# Fitting a nanobody to Hsp15

A short helix, the loop leading into it and the strand that follows form the surface considered here. They belong to the target, the ribosome-associated heat shock protein Hsp15 from Sphingomonas, and the binder is a nanobody of 114 residues.

Target sequence: MAEATMRLDRFLWFARLAKTRTVAQELAATGRLRCDGRLVEKAAAAIRVGNVLTFAAHGRVRTVRVDALPPRRGPAPEARACYTDLTVGTEAPQVANVSQQDPID

Starting nanobody: QVQLVETGGGLVQPGGSLRLSCTASGFTFSDAIMTWYRQAPGKQRELVAVIKPRTGKLNYTDSVRGRFTISRDNTKNMVYLQMNSLKPEDTAVYYCNVITSDSWGQGTQVTVSS

Predicted starting complex, target first:
Amino acid sequence: MAEATMRLDRFLWFARLAKTRTVAQELAATGRLRCDGRLVEKAAAAIRVGNVLTFAAHGRVRTVRVDALPPRRGPAPEARACYTDLTVGTEAPQVANVSQQDPID
Amino acid sequence: QVQLVETGGGLVQPGGSLRLSCTASGFTFSDAIMTWYRQAPGKQRELVAVIKPRTGKLNYTDSVRGRFTISRDNTKNMVYLQMNSLKPEDTAVYYCNVITSDSWGQGTQVTVSS
């Protein structure tokens, strides 16, 4: 069965990984972003939950895993929830429920 | 269709505790990012807590960090919010949701008052 997908440029903009639509389109179209290690050169490239994106932002390389496909460009906390930042190793100031038994990262 | 039912709200004194529960259906719960939001009178709805599937990674708004704990039970399709050290500013209607849904339940009222 086909998995849900979203345009890469729209994801970057909705998830607030790019400040403007233009920046999102440029990241997706100009060979500066990898998805699961493969270079992406189309702004309309399809991405899905589980894809790992690597790109340059603010002079630094960022790596994020897609956790959800946002339905809109919402407030910053909502947008942040749609991905996991793999570049910085610190998260989880709170104790997780022990019923969560399948670590992903 | 997404259905969300929040329970566990009530009246509590400052410093008290409550545990909210959310029963969810209409989507694949074990793959979903689950959230709690709250809306105080006259204010916009704000995100309170997030729990991601599988890893259980958590995030909280700053005003509740250290006091609230989100958790989930994938076998019961339930999400919980344990609220400790409650303050009057925590007074609000609390809603759970899945991050990809614009559908909302009725919410559950939490009132923190002397």
């Amino acid at each position: 069965m086909a998995e849900a997908t979203m345009r890469l440029d729209r994801f970057l903009w909705f998830a607030r990984l790019a400040k403007t639509r233009t920046v999102a389109q440029e990241l997706a179209a100009t060979g500066r972003l990898r998805c699961d290690g493969r270079l992406v050169e189309k702004a309309a490239a399809a991405i899905r939950v589980g894809n790992v994106l690597t790109f340059a932002a603010h002079g630094r390389v960022r790596t994020v895993r897609v956790d959800a496909l946002p339905p809109r460009r919402g407030p910053a906390p909502e947008a942040r929830a749609c991905y996991t930042d793999l570049t910085v190793g610190t998260e989880a100031p709170q104790v997780a429920n022990v019923s969560q038994q399948d670590p992903i990262d | 269709q997404v259905q969300l039912v929040e329970t566990g709200g009530g009246l509590v004194q400052p410093g008290g505790s409550l545990r909210l529960s959310c029963t969810a259906s209409g989507f694949t719960f074990s793959d979903a990012i689950m959230t709690w939001y709250r809306q105080a009178p006259g204010k916009q709805r704000e995100l309170v807590a997030v729990i991601k599937p599988r890893t259980g990674k958590l995030n909280y708004t700053d005003s509740v960090r250290g006091r609230f704990t989100i958790s989930r039970d994938n076998t019961k399709n339930m999400v919980y919010l344990q609220m400790n050290s409650l303050k009057p500013e925590d007074t609000a209607v609390y809603y759970c949701n899945v991050i990809t849904s614009d559908s909302w339940g009725q919410g559950t009222q939490v009132t923190v008052s002397s």

All structures and binding outcomes here are computed, and none is measured. Residues are numbered sequentially along each chain, not by an antibody scheme. Every mutation is in the binder, and each mutant is built from and compared with the incumbent, the best design so far.

## 1. Ile33Met/Thr55Met

The starting nanobody cannot be placed reliably on Hsp15, so Ile33 in the CDR1 loop and Thr55 in CDR2 have no known partners. Is binding diminished when both become methionine?

Yes, predicted binding is diminished, and the starting design stays. The mutant's placement is also uncertain, so no contact explains the loss.

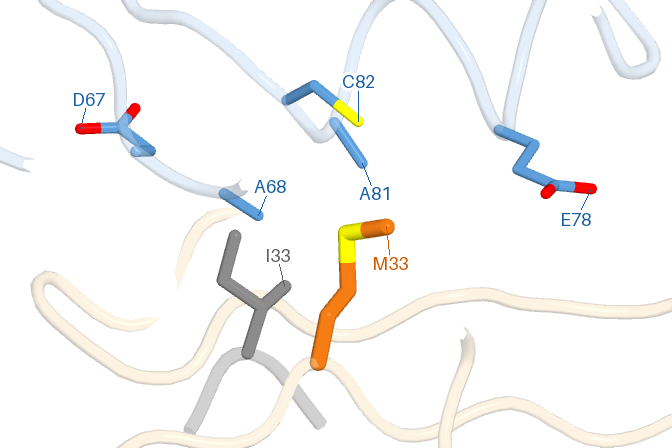
Ile33Met, with the old side chain in gray, the new one in orange and target residues, including Ala68, Ala81 and Cys82, in blue. These views use one predicted model apiece and draw its polar contacts as dashes; the text follows the consensus of the predictions, so the two can differ.

## 2. Leu58Arg/Asp102Arg

Leu58 in CDR2 and Asp102 in CDR3, neither with an established contact, both become positively charged. How does this mutant compare with the incumbent in affinity?

It matches the incumbent closely in predicted affinity and is not kept. It still has no well-defined position on the target.

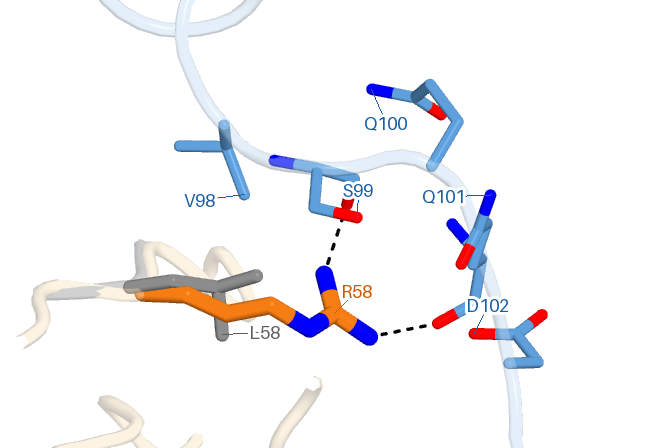
Leu58Arg near target residues Val98 to Asp102, with the old binder laid onto the new pose.

## 3. Ile99Arg

Ile99 in CDR3, also without a known partner, trades its hydrocarbon side chain for a long, charged one. Is Ile99Arg worth pursuing for binding?

No, it is predicted to bind worse and is dropped. Without a dependable model of the complex, the cause remains open.

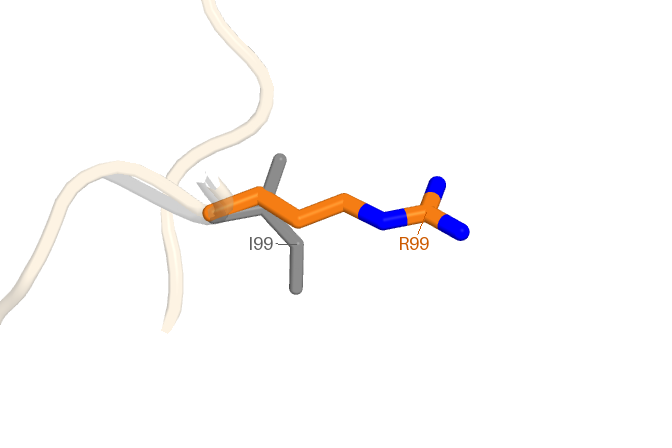
Ile99Arg, with the old binder laid onto the new pose and no target residue near enough to draw.

## 4. Asp102Asn

The binder's Asp102, with no assignable contacts, becomes a neutral amide of similar shape. Is Asp102Asn tolerated without loss of affinity?

Yes, and predicted affinity even improves, making this the incumbent. The nanobody now takes a defined position, where Asn102 rests against target Pro71 and hydrogen-bonds to target Arg72. An amide may be easier than a charged group to bury beside proline, though this is tentative, since aspartate could in principle pair with the arginine.

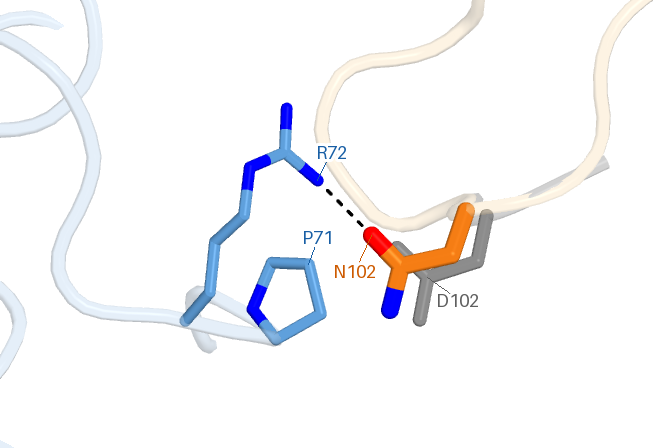
Asp102Asn beside target Pro71 and Arg72, with the old binder laid onto the new pose.

## 5. Leu58Ser

Leu58 in CDR2 only grazes target Gln100. What do you predict a small, polar serine here does to complex formation?

Complex formation is predicted to be favored, and Leu58Ser is carried forward. Ser58 has no lasting contact, but the nanobody shifts. Its Leu47 meets target Pro75, and its Val50 and Asn59 meet target Pro77, while its Ile99 and Asn102 lose their packing against target Cys82 and Pro71, respectively. The benefit probably comes from this reseating.

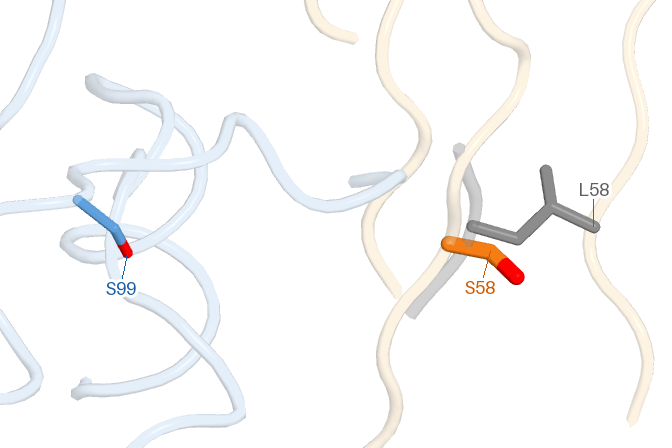
Leu58Ser, shown with target Ser99.

## 6. Lys52Tyr

Lys52 in CDR2 forms salt bridges with target Asp67 and Asp105. It also lies against the target's Ala81 and hydrogen-bonds to its Thr84 and the backbone of its Tyr83. Which word fits binding with tyrosine here: stronger or weaker?

Weaker, by a wide predicted margin, so lysine stays. The mutant can no longer be placed reliably. A bulky, neutral ring presumably cannot replace a flexible chain whose positive tip serves both acidic groups and hydrogen-bond acceptors.

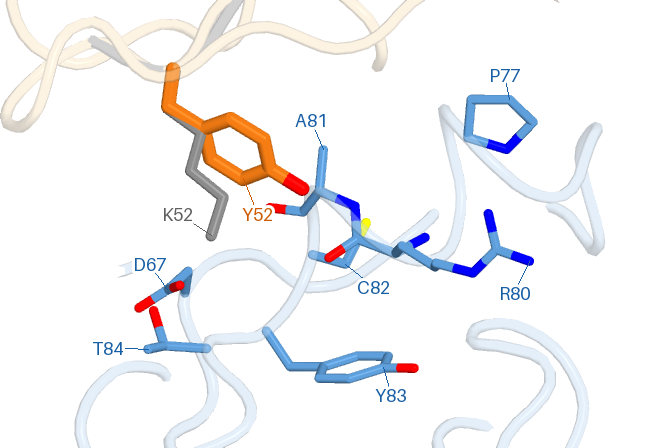
Lys52Tyr laid onto the earlier design's pose, among target residues including Asp67, Ala81, Tyr83 and Thr84.

## 7. Ile33Asp

Ile33 in CDR1 sits against target Ala81. Is binding diminished when aspartate takes its place?

Yes, predicted binding is greatly diminished, and the mutant is discarded. No trustworthy arrangement of the complex remains. Burying a carboxylate against alanine's methyl group would probably strip it of water without offering a polar partner in return.

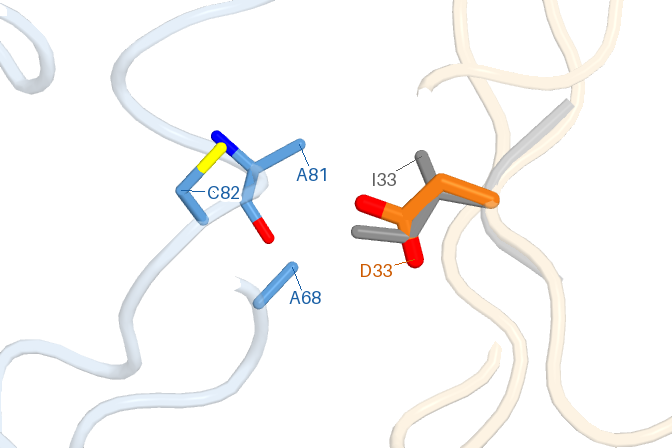
Ile33Asp laid onto the earlier design's pose, near target Ala68, Ala81 and Cys82.

## 8. Ile33Pro/Lys57Arg

The binder's Ile33 touches target Ala81, and Lys57 in CDR2 leans on target Asp105. With proline and arginine in their places, how does affinity compare with the incumbent's?

The mutant falls short in the prediction and is set aside. Pro33 contacts target Ala68 and Ala81, while Arg57 hydrogen-bonds to the backbone of target Gln101 and forms a salt bridge with target Asp102. New contacts evidently do not guarantee a gain. Proline might strain CDR1, but either mutation could be responsible.

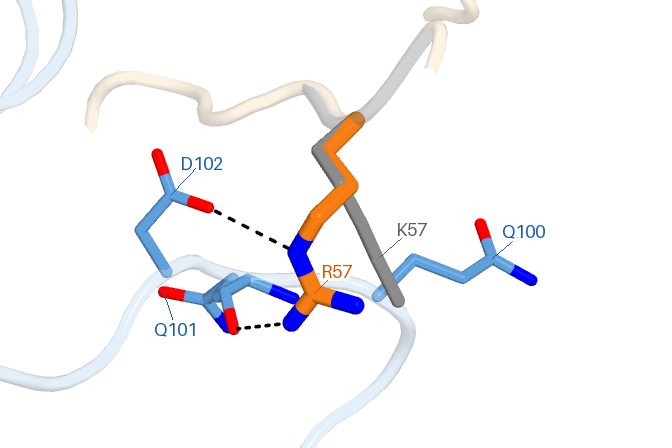
Lys57Arg near target Gln100, Gln101 and Asp102, with the old binder laid onto the new pose.

## 9. Asn59Asp/Ile99Met

Asn59 in CDR2 lies against target Pro77, and Ile99 in CDR3 against target Glu78. Is a mutant with aspartate and methionine at these positions worth pursuing?

Yes, it is predicted to bind far better and becomes the incumbent. Asp59 keeps the Pro77 contact and adds a salt bridge to target Arg80, although the binder's Arg65 now sits near that like charge. Met99 touches target Pro71 and Cys82 as well as Glu78. Charge pairing and the reach of a flexible, nonpolar chain may both help, but this mutant cannot separate their shares.

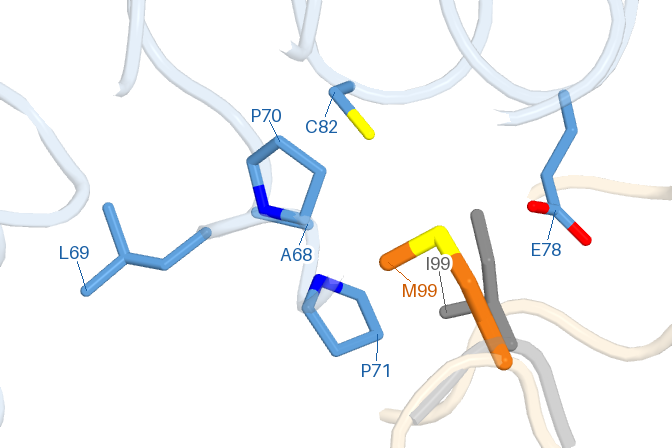
Ile99Met among target residues including Pro70, Pro71, Glu78 and Cys82.

## 10. Ile33Asn

The binder's Ile33 still rests on target Ala81. Is asparagine, polar but uncharged, tolerated here without loss of affinity?

No, much of the predicted affinity is lost, along with any clear placement, and the incumbent stands. Since aspartate fares similarly, the trouble seems to go beyond charge to polarity against a nonpolar patch.

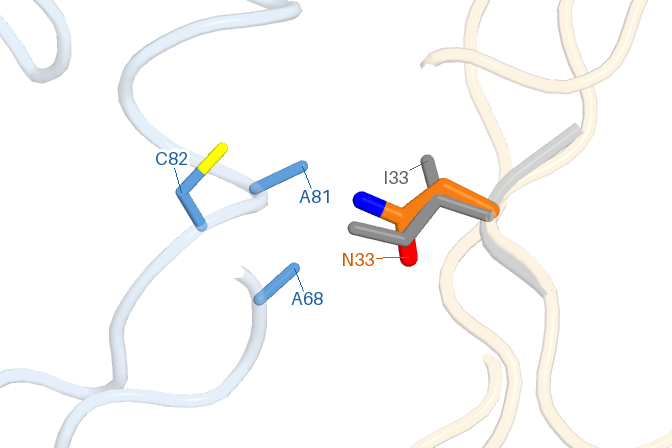
Ile33Asn laid onto the earlier design's pose, beside target Ala68, Ala81 and Cys82.

## 11. Lys52Tyr/Asp59Ser

In CDR2, Lys52 pairs with target Asp67 and contacts target Ala81, Tyr83 and Thr84, while Asp59 touches target Pro77 and pairs with target Arg80. With tyrosine and serine instead, is binding stronger or weaker?

Much weaker, the prediction says, and neither mutation is kept. The complex loses its defined arrangement, plausibly because the salt bridges are gone. Lys52Tyr is damaging alone in an earlier incumbent, so this says little about serine.

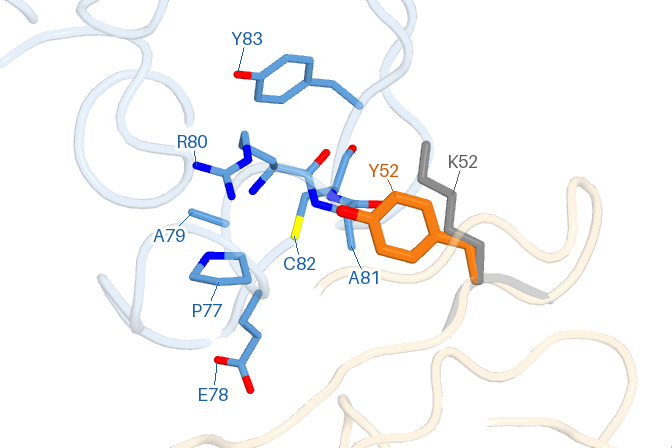
Lys52Tyr laid onto the earlier design's pose, alongside target residues Pro77 to Tyr83.

## 12. Met99His

Met99 in CDR3 nestles among target Pro71, Glu78 and Cys82. What do you expect histidine here to do to complex formation?

Complex formation is predicted to be disfavored, so methionine remains. His99 touches target Pro70, Pro71 and Glu78 but not Cys82. A rigid, polar ring probably fills this largely nonpolar space less well than a pliable thioether chain, which also fits the earlier loss with arginine.

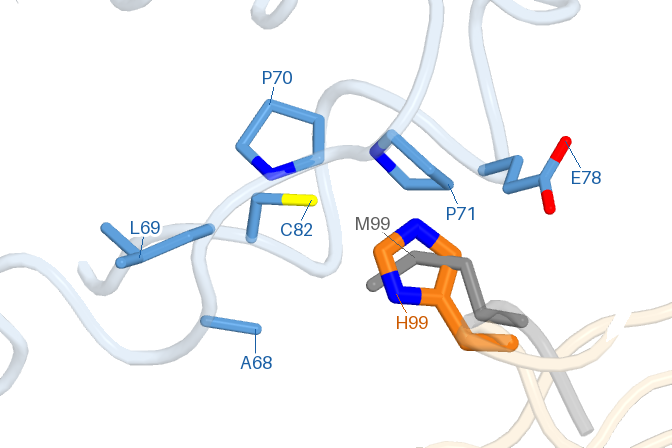
Met99His, with target residues including Pro70, Pro71, Glu78 and Cys82.

## 13. Ile33Val

The binder's Ile33, in contact with target Ala81, becomes one carbon smaller while staying branched and nonpolar. Is Ile33Val worth pursuing?

Not for binding, which is predicted to be about unchanged, so the incumbent stays. Val33 only brushes target Ala68 and Ala81. Elsewhere, the binder's Arg54 gains a hydrogen bond to the backbone of target Asp67, and its Met99 reaches target Pro70 and uses its own backbone to hydrogen-bond to target Arg72. These gains may offset the looser packing.

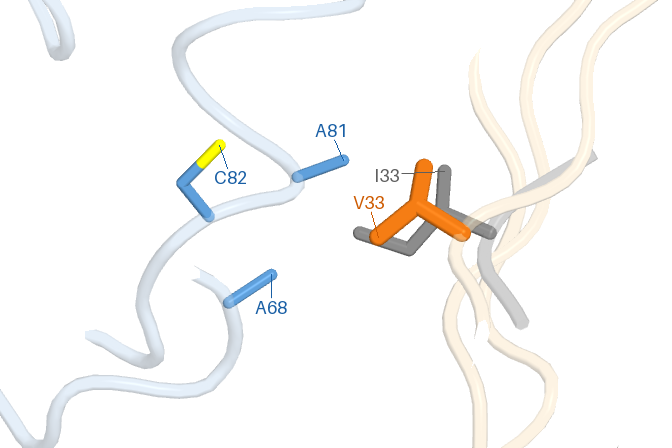
Ile33Val beside target Ala68, Ala81 and Cys82.

## 14. Ile33Trp

A large aromatic side chain replaces the binder's Ile33, which lies against target Ala81. Is binding diminished in the Ile33Trp mutant?

Yes, predicted binding drops sharply, and the mutant is rejected. It has no reliable placement. Tryptophan is probably too big for the gap, suggesting that size matters here as well as hydrophobicity.

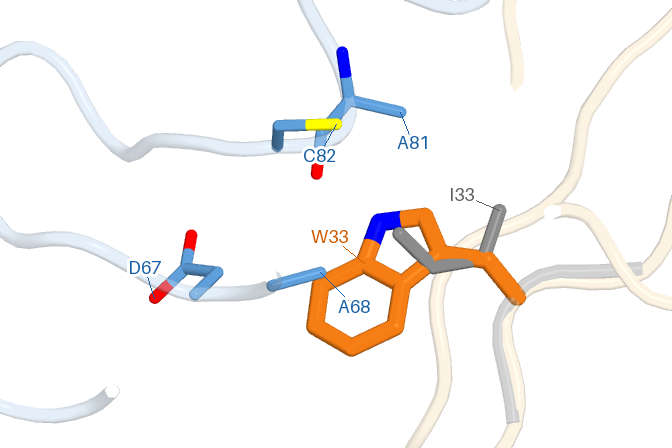
Ile33Trp laid onto the earlier design's pose, near target Asp67, Ala68, Ala81 and Cys82.

## 15. Asp59Ser

The binder's Asp59 rests on target Pro77 and forms a salt bridge with target Arg80. How does affinity compare with the incumbent's when only this residue becomes serine?

Predicted affinity falls far short, and aspartate is retained. Ser59 hardly reaches Pro77, and the salt bridge disappears. The binder's Arg65 no longer sits near target Arg80, but any relief from repulsion fails to compensate. This suggests that the acid is a major contributor.

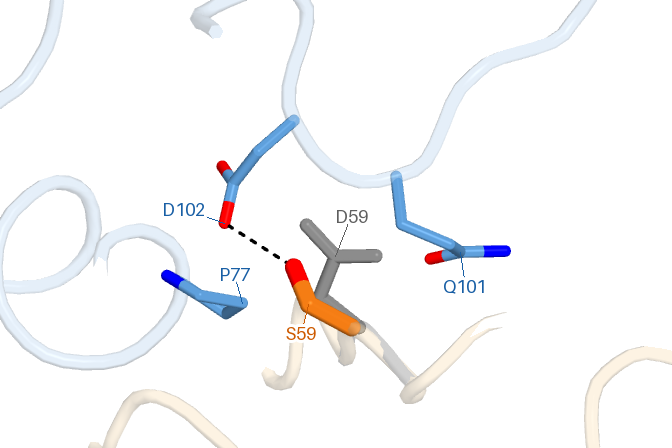
Asp59Ser with target Pro77, Gln101 and Asp102, the old binder laid onto the new pose.

## 16. Ile33Val/Thr55Ser

Ile33 in CDR1 contacts target Ala81, whereas Thr55 in CDR2 has no persistent partner. Is trimming a carbon from each tolerated without loss of affinity?

Yes, and computed affinity even improves, so both mutations enter the incumbent. Val33 lightly touches target Ala68 and Ala81. As with valine alone, the binder's Arg54 bonds to the backbone of target Asp67, and its Met99 gains target Pro70 and Arg72. Since Ile33Val alone is about neutral, Thr55Ser appears to tip the balance, at least alongside valine. Ser55 has no stable partner, so the contacts do not explain why.

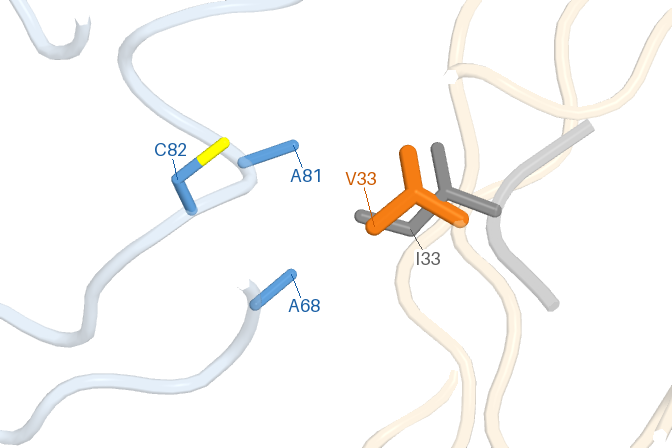
Ile33Val, shown with target Ala68, Ala81 and Cys82.

## 17. Lys57Phe

Lys57 in CDR2 makes no sustained contact with the target in this incumbent. With phenylalanine there, is binding stronger or weaker?

Weaker, as predicted by the calculation, so lysine stays. Phe57 finds no steady partner either, and the binder's Arg54 loses its hydrogen bond to the backbone of target Asp67. The mutation may act indirectly, by altering how CDR2 sits.

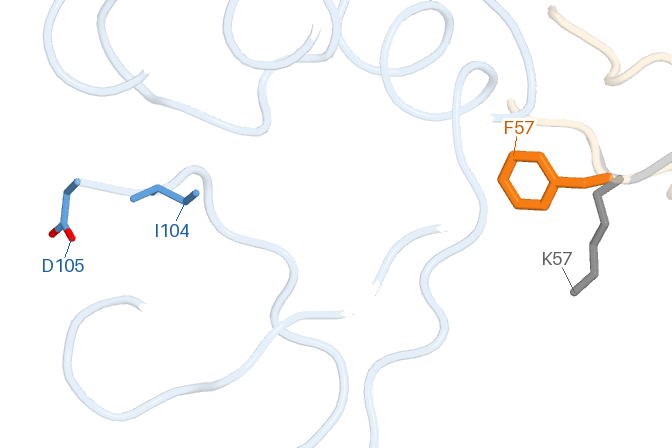
Lys57Phe near target Ile104 and Asp105.

## The resulting nanobody

The best design overall is mutant 16, which carries Ile33Val/Thr55Ser/Leu58Ser/Asn59Asp/Ile99Met/Asp102Asn. It is predicted to bind far better than the starting nanobody, and its interface is modelled with confidence.

Final sequence: QVQLVETGGGLVQPGGSLRLSCTASGFTFSDAVMTWYRQAPGKQRELVAVIKPRSGKSDYTDSVRGRFTISRDNTKNMVYLQMNSLKPEDTAVYYCNVMTSNSWGQGTQVTVSS

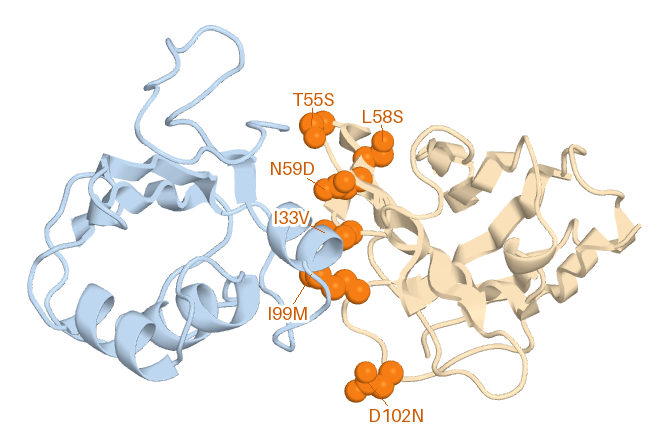
The whole final complex, with the target in pale blue, the binder in pale orange and the side chains that differ from the start as orange spheres.

## What Hsp15 wants from a binder

The predictions favor complementary charges in CDR2. Lysine at binder position 52 pairs with target Asp67 and hydrogen-bonds to the target strand at Tyr83 and Thr84, while aspartate at 59 pairs with target Arg80.

They also favor nonpolar packing over the helix and its preceding loop. The binder's Leu47 and Val50 together cover target Pro75, Pro77, Glu78 and Ala81, and a flexible methionine at 99 spans target Pro70, Pro71, Glu78 and Cys82. Position 33 does best with compact, branched valine or isoleucine. Hydrogen bonds run from the binder's Tyr37 to target Glu78 and from its Arg54 to the backbone of target Asp67, although positions 37, 47, 50 and 54 are untested by mutation. Away from the main contacts, the favored choices are serine at 55 and 58 and asparagine at 102.

The predictions disfavor polar or bulky residues at binder position 33, tyrosine at 52, phenylalanine at 57, loss of the acid at 59, and arginine or histidine at 99.